# A nanobody against a GIY-YIG domain

A phenylalanine near the end of the target's last helix offered a large, oily surface for a binder to lean on. The target was a GIY-YIG domain-containing protein from the Patescibacteria group, and the binder was a nanobody. All structures and outcomes here were computed, and none was tested in the laboratory.

Target sequence: MKFYYVYLLYNPKKNFIYIGYSENLKQRVQEHDKGKVKSTKFYTPLKLIFYEAYPTRSDAQRREKYLKSNKGRTTLMTMMKDFFEKG

Starting nanobody: EVQLVESGGGLVQAGDSLRLSCTASGRTFRRLSRAWFRQAPGKEREFVSVINYDGSSTDYADSVRGRFSISADSAKNTVYLQMNSLKPEDTAVYYCAVVVKLGDDGEYTPAFVYHWGQGTQVTVSS

The predicted pose of the binder on its target:
Amino acid sequence: MKFYYVYLLYNPKKNFIYIGYSENLKQRVQEHDKGKVKSTKFYTPLKLIFYEAYPTRSDAQRREKYLKSNKGRTTLMTMMKDFFEKG
Amino acid sequence: EVQLVESGGGLVQAGDSLRLSCTASGRTFRRLSRAWFRQAPGKEREFVSVINYDGSSTDYADSVRGRFSISADSAKNTVYLQMNSLKPEDTAVYYCAVVVKLGDDGEYTPAFVYHWGQGTQVTVSS
């Protein structure tokens, strides 16, 4: 079964969270780390801190869109509450 | 349960310096940046300065760059704002905040704030 991923990358020094969608998560994370992605190239190094997988593309894309919304920002902080609270 | 407590505000004359403190208690967001915002009477809250959680990166609004300095003492869970060469236009309530930047939208706005402090008044007389 093919999975479709929604993932979070994080740079604590630049205080930056990136929300992404990918069908090949490992390859996409490597592209970010090598500075090959326009939207994140100035925020490297990035660490993968979360991902979730969906068996349908549309469910993953809907989730990505939600997490990028203002309401989704609140959800994002709750999802990773202990990670952000603990140093 | 998370509290941010600002202190160090007061009434000063133009040209004076003042140091604000922000101490976190309870659950803290140690991996998130701390920022200062301010709100002048009748105006929106505006970004002043930000420091990342380990103190290695700082940024400032153009209106305060070169006059204000942000720093951190992680052992005390405290962030400081050193305000030099104060002007009457710096008069405002100053708020400590926990922030995170989601995407690259340029300047920090109140929309990036996850948690606000109570605020401390700074008044600069001419």

Numbering is sequential along each chain, with no antibody scheme. That phenylalanine, target Phe84, lay against CDR1, the first of the nanobody's three binding loops. CDR2 met target Pro12 and Lys13, while CDR3 formed backbone hydrogen bonds with the target strand at Asn15 and Ile17. Each step mutated the running best, initially the starting nanobody.

## CDR1 and the C-terminal helix

Carrying R27E and F29I, the binder was predicted to bind worse than the running best. Binder Arg27 had formed salt bridges with target Asp82 and Glu85, and binder Phe29 had rested on that same glutamate. Another acid there might have been repelled, but the variant had no reliable pose to confirm this.

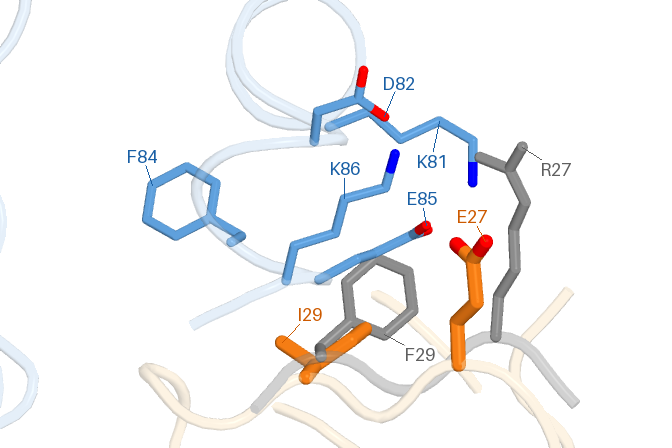
R27E and F29I near target Lys81, Asp82 and Glu85, with old side chains gray, new ones orange and target residues blue. Each close-up shows one of several predicted models, with close polar atoms joined by dashes; the text counts only contacts that most of the models share.

Introducing L32N and Y114Q lowered predicted binding. Binder Leu32 had lain against target Phe84, and Tyr114 in CDR3 against target Met77. Polar amides probably suited these greasy surfaces poorly, although the variant's placement was too uncertain to tell.

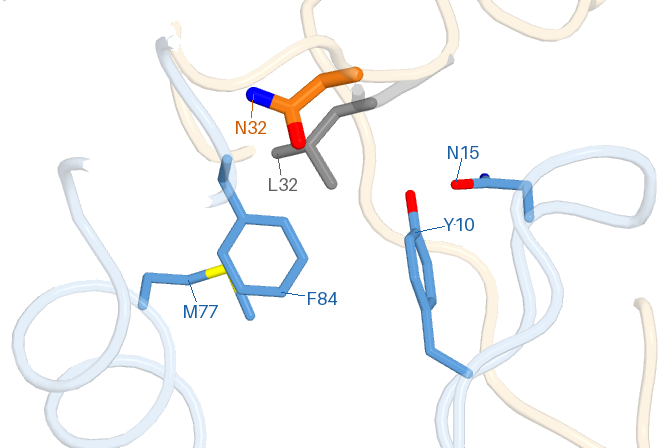
L32N, laid onto the earlier pose, near target Met77 and Phe84.

In terms of predicted binding, R31S with S33Y was a step backward. Binder Arg31 had packed on target Phe83 and Phe84 and hydrogen-bonded to the former's backbone, while binder Ser33 had bonded to target Asn15. Serine lacks arginine's reach and tyrosine may have been too bulky, but no dependable pose emerged.

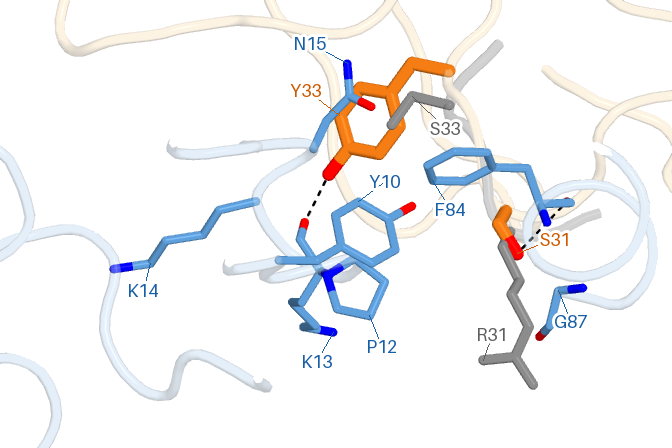
R31S and S33Y near target Tyr10, Asn15 and Phe84.

## CDR3 and its neighbouring loops

The takeaway for L102N and D104M was that modelled binding deteriorated. Binder Leu102 had nestled against target Ile17, Ile19 and Arg73, whereas binder Asp104 had only grazed target Phe16 and Tyr43. The variant could not be placed with confidence, leaving the cause open.

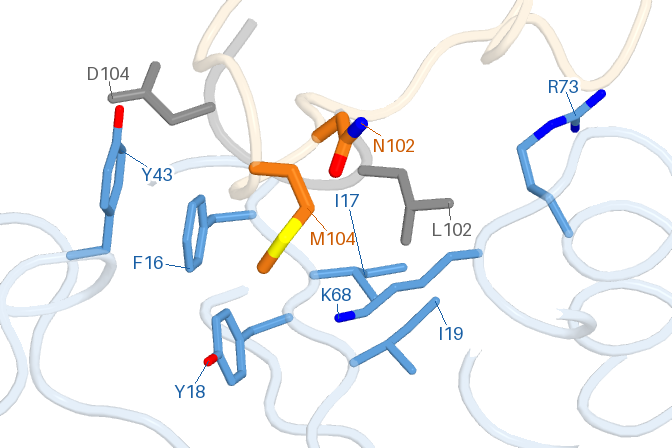
L102N and D104M near target Ile17, Ile19, Tyr43 and Arg73.

Carrying D104W and F112Y, the binder was expected to bind less well. A large ring replaced the lightly engaged binder Asp104, and binder Phe112, which had leaned on target Arg73, gained a hydroxyl. Again, there were no trustworthy new contacts to explain the loss.

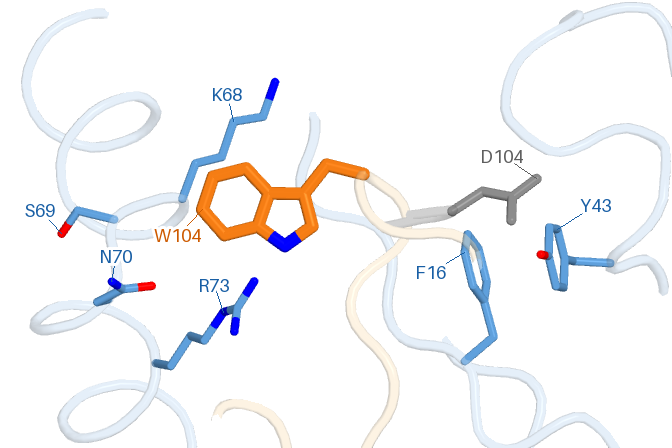
D104W, laid onto the earlier pose, near target Phe16, Tyr43 and Lys68.

Introducing R30H in CDR1 and S57E in CDR2 left predicted binding about the same. Binder His30 still touched target Gly87 but lacked the arginine's packing on target Glu85 and its backbone bond to target Phe84. Binder Glu57 gained a salt bridge with target Lys14, perhaps offsetting this. The starting design remained the running best.

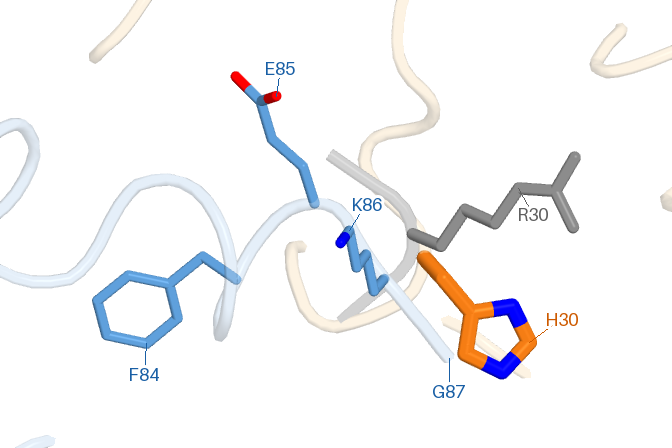
R30H near target Phe84, Glu85 and Gly87.

## The strand from Asn15 to Ile19

In terms of predicted binding, L102T with G103Q was an improvement, and both were carried forward. Binder Thr102 only brushed the surface the leucine had covered. At binder position 103, glycine's backbone bond to target Ile17 gave way to a glutamine that lay along target Phe16, Tyr18 and Ile19 and hydrogen-bonded to the Ile19 backbone. Glutamine's nonpolar stem and polar tip plausibly suited a strand edge, though the pair shared the credit.

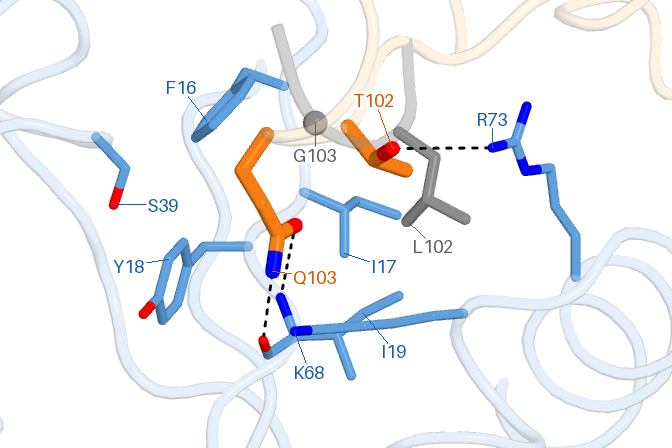
L102T and G103Q beside target Phe16, Ile17, Tyr18 and Ile19.

For Y53P and Q103V, the takeaway was weaker predicted binding. In CDR2, proline scarcely reached target Pro12, on which binder Tyr53 had rested. Binder Val103 lost the glutamine's hydrogen bond and merely skimmed target Phe16. Either loss could have mattered.

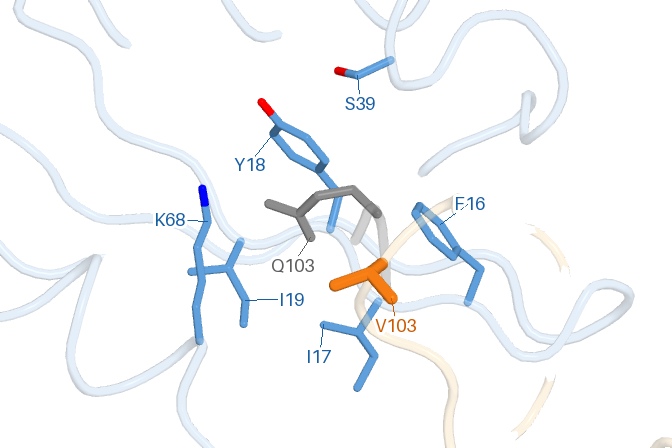
Q103V beside target Phe16, Tyr18 and Ile19.

Carrying Q103L alone, the binder was also predicted to bind worse. Leucine made little contact with the strand and could not bond to the backbone of target Ile19. Nearby, binder Asp104 gained a hydrogen bond to target Tyr43, while binder Asp105 lost a salt bridge with target Arg73. This isolated change suggested that position 103 needed glutamine's reach and polar tip more than hydrophobic bulk.

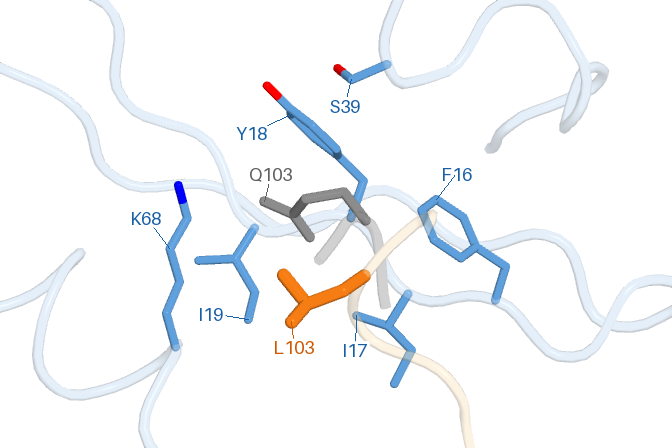
Q103L beside target Phe16, Tyr18 and Ile19.

Introducing V100I and A111R raised predicted binding, and both were kept. Binder Ile100 retained valine's packing on target Ile17 and Met77, extended it to target Asn15, and added a backbone bond to target Arg73. Binder Arg111 preserved alanine's backbone bond to that arginine, despite bringing like charges together. Fuller packing was a plausible explanation, but neither mutation was tried alone.

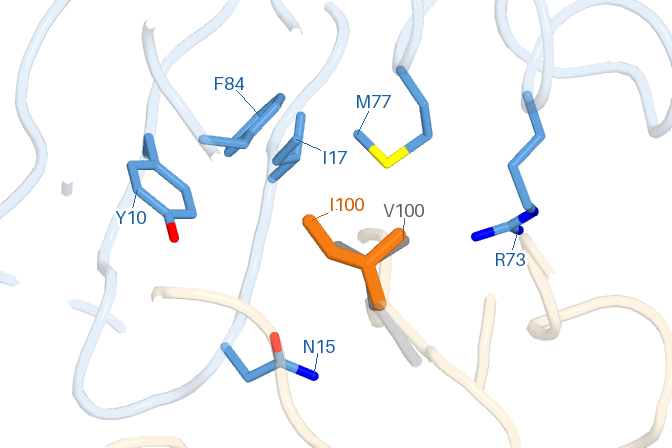
V100I among target Asn15, Ile17, Arg73 and Met77.

## Around Asn15, Met77 and Lys68

In terms of modelled binding, S33G with D104E was a gain and became the running best. Binder Gly33 gave up serine's side-chain contacts with target Asn15 but kept the backbone bond, and binder Tyr108 regained a hydrogen bond to Asn15 lost in the previous step. Binder Glu104 formed a salt bridge with target Lys68, which the shorter aspartate had hardly reached. Either the extra room or the extra reach may have helped.

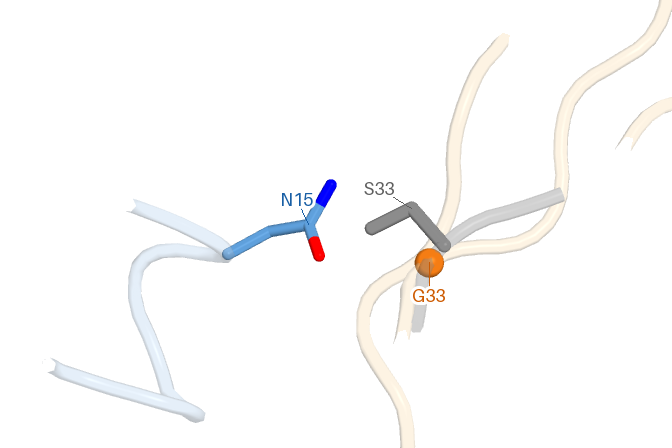
S33G beside target Asn15.

The takeaway for L32V was that predicted binding held steady, so it was not adopted. Binder Val32 kept leucine's contact with target Phe84. It and binder Phe29 now met target Met77, while binder Ile100 drew away from that methionine. The patch apparently accepted either aliphatic side chain.

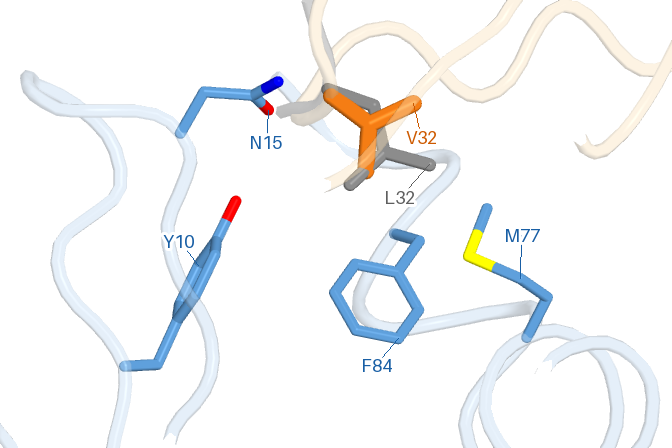
L32V near target Met77 and Phe84.

## Tyr43 and the rim of the site

Carrying D105Y, the binder was predicted to bind better, and the mutation was retained. Binder Asp105's salt bridge with target Arg73 was exchanged for tyrosine packing on target Phe42 and Tyr43, and binder Glu104 lost its bridge to target Lys68. A less polar side chain may have suited this aromatic rim, although CDR1 also gained contacts around the target's last helix.

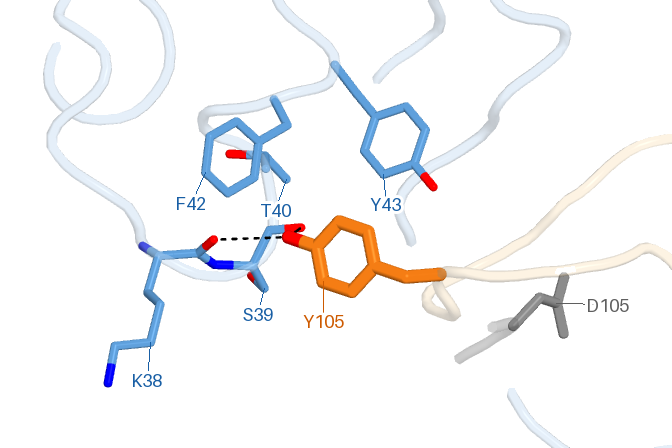
D105Y near target Phe42 and Tyr43, with the old binder laid onto the new pose.

Introducing Q103A and R111A reduced predicted binding. Binder Ala103 lacked glutamine's packing on target Tyr18, Ile19 and Lys68, as well as its hydrogen bond. Binder Ala111 kept the backbone bond to target Arg73. Given Q103L, losing the glutamine was the likelier cause.

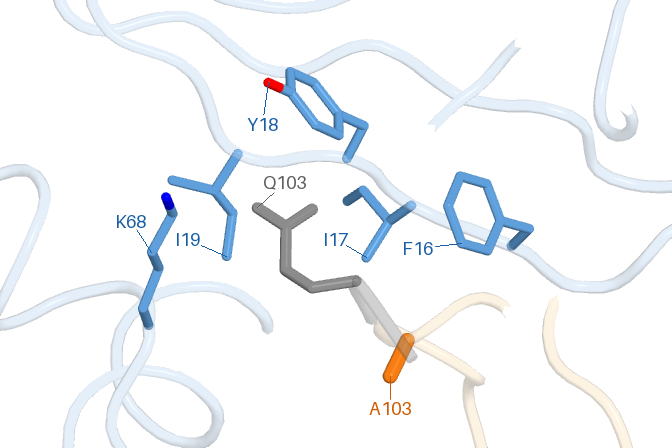
Q103A near target Tyr18, Ile19 and Lys68.

In terms of predicted binding, Y53F with Y105I was neither a gain nor a loss, and the running best stood. Binder Phe53 stayed on target Pro12 but left target Lys13, and binder Ile105 made no consistent contact. Tyrosine's aromatic packing at 105 therefore looked dispensable, and removing aspartate may have been what counted earlier.

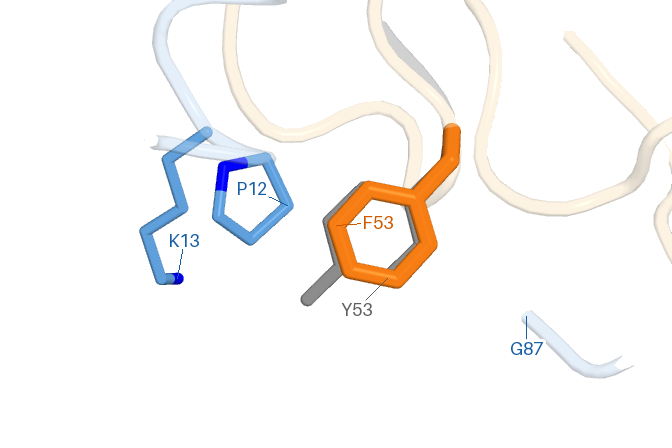
Y53F near target Pro12 and Lys13.

The takeaway for G106P was that predicted binding improved, making it the running best. Binder Gly106 had made no lasting contact, and proline only brushed target Tyr43. Around it, binder Thr102 settled on target Ile19, Glu104 on target Lys68 and Phe112 on target Asn70, while binder Tyr105 left Tyr43. Proline restricts the backbone, so it may have helped by shaping the loop.

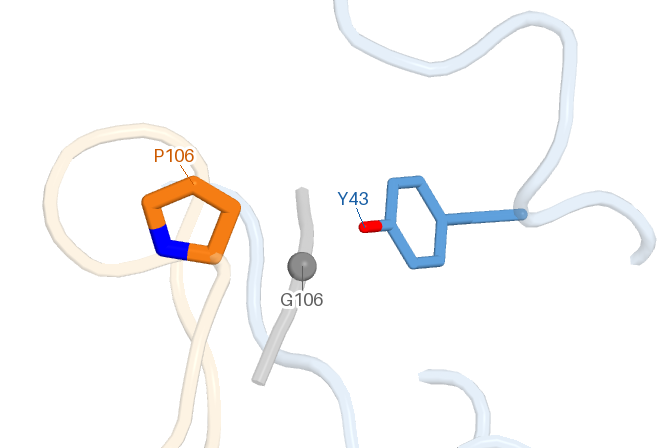
G106P near target Tyr43, with the old binder laid onto the new pose.

## The whole interface

The best design overall carried S33G, V100I, L102T, G103Q, D104E, D105Y, G106P and A111R. It was predicted to bind far better than the start, with a confidently modelled interface.

Final nanobody: EVQLVESGGGLVQAGDSLRLSCTASGRTFRRLGRAWFRQAPGKEREFVSVINYDGSSTDYADSVRGRFSISADSAKNTVYLQMNSLKPEDTAVYYCAVVIKTQEYPEYTPRFVYHWGQGTQVTVSS

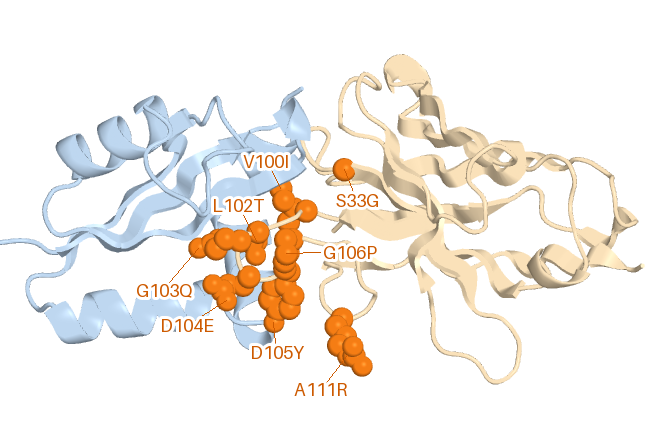
The final complex, with the target pale blue, the binder pale orange and side chains that differ from the start as orange spheres.

The predictions favored a CDR3 that paired with the target strand through the backbone of binder Lys101. Most clearly, they favored glutamine at binder position 103, bonding to the backbone of target Ile19. They also favored proline at 106 and tyrosine over aspartate at 105, where the ring ended up against target Asn70. Support for binder Ile100 on the hydrophobic patch, Glu104 opposite target Lys68, and the small Thr102 and Gly33 came only from paired mutations.

In CDR1, the favored designs kept Arg27 opposite target Asp82, and Phe29, Arg31 and an aliphatic residue at 32 around target Phe84. The predictions argued against leucine, and probably valine or alanine, at binder position 103. More tentatively, they disfavored an acid at 27, a short side chain at 31, polar amides at 32 and 114, and bulky replacements at 33 and 104.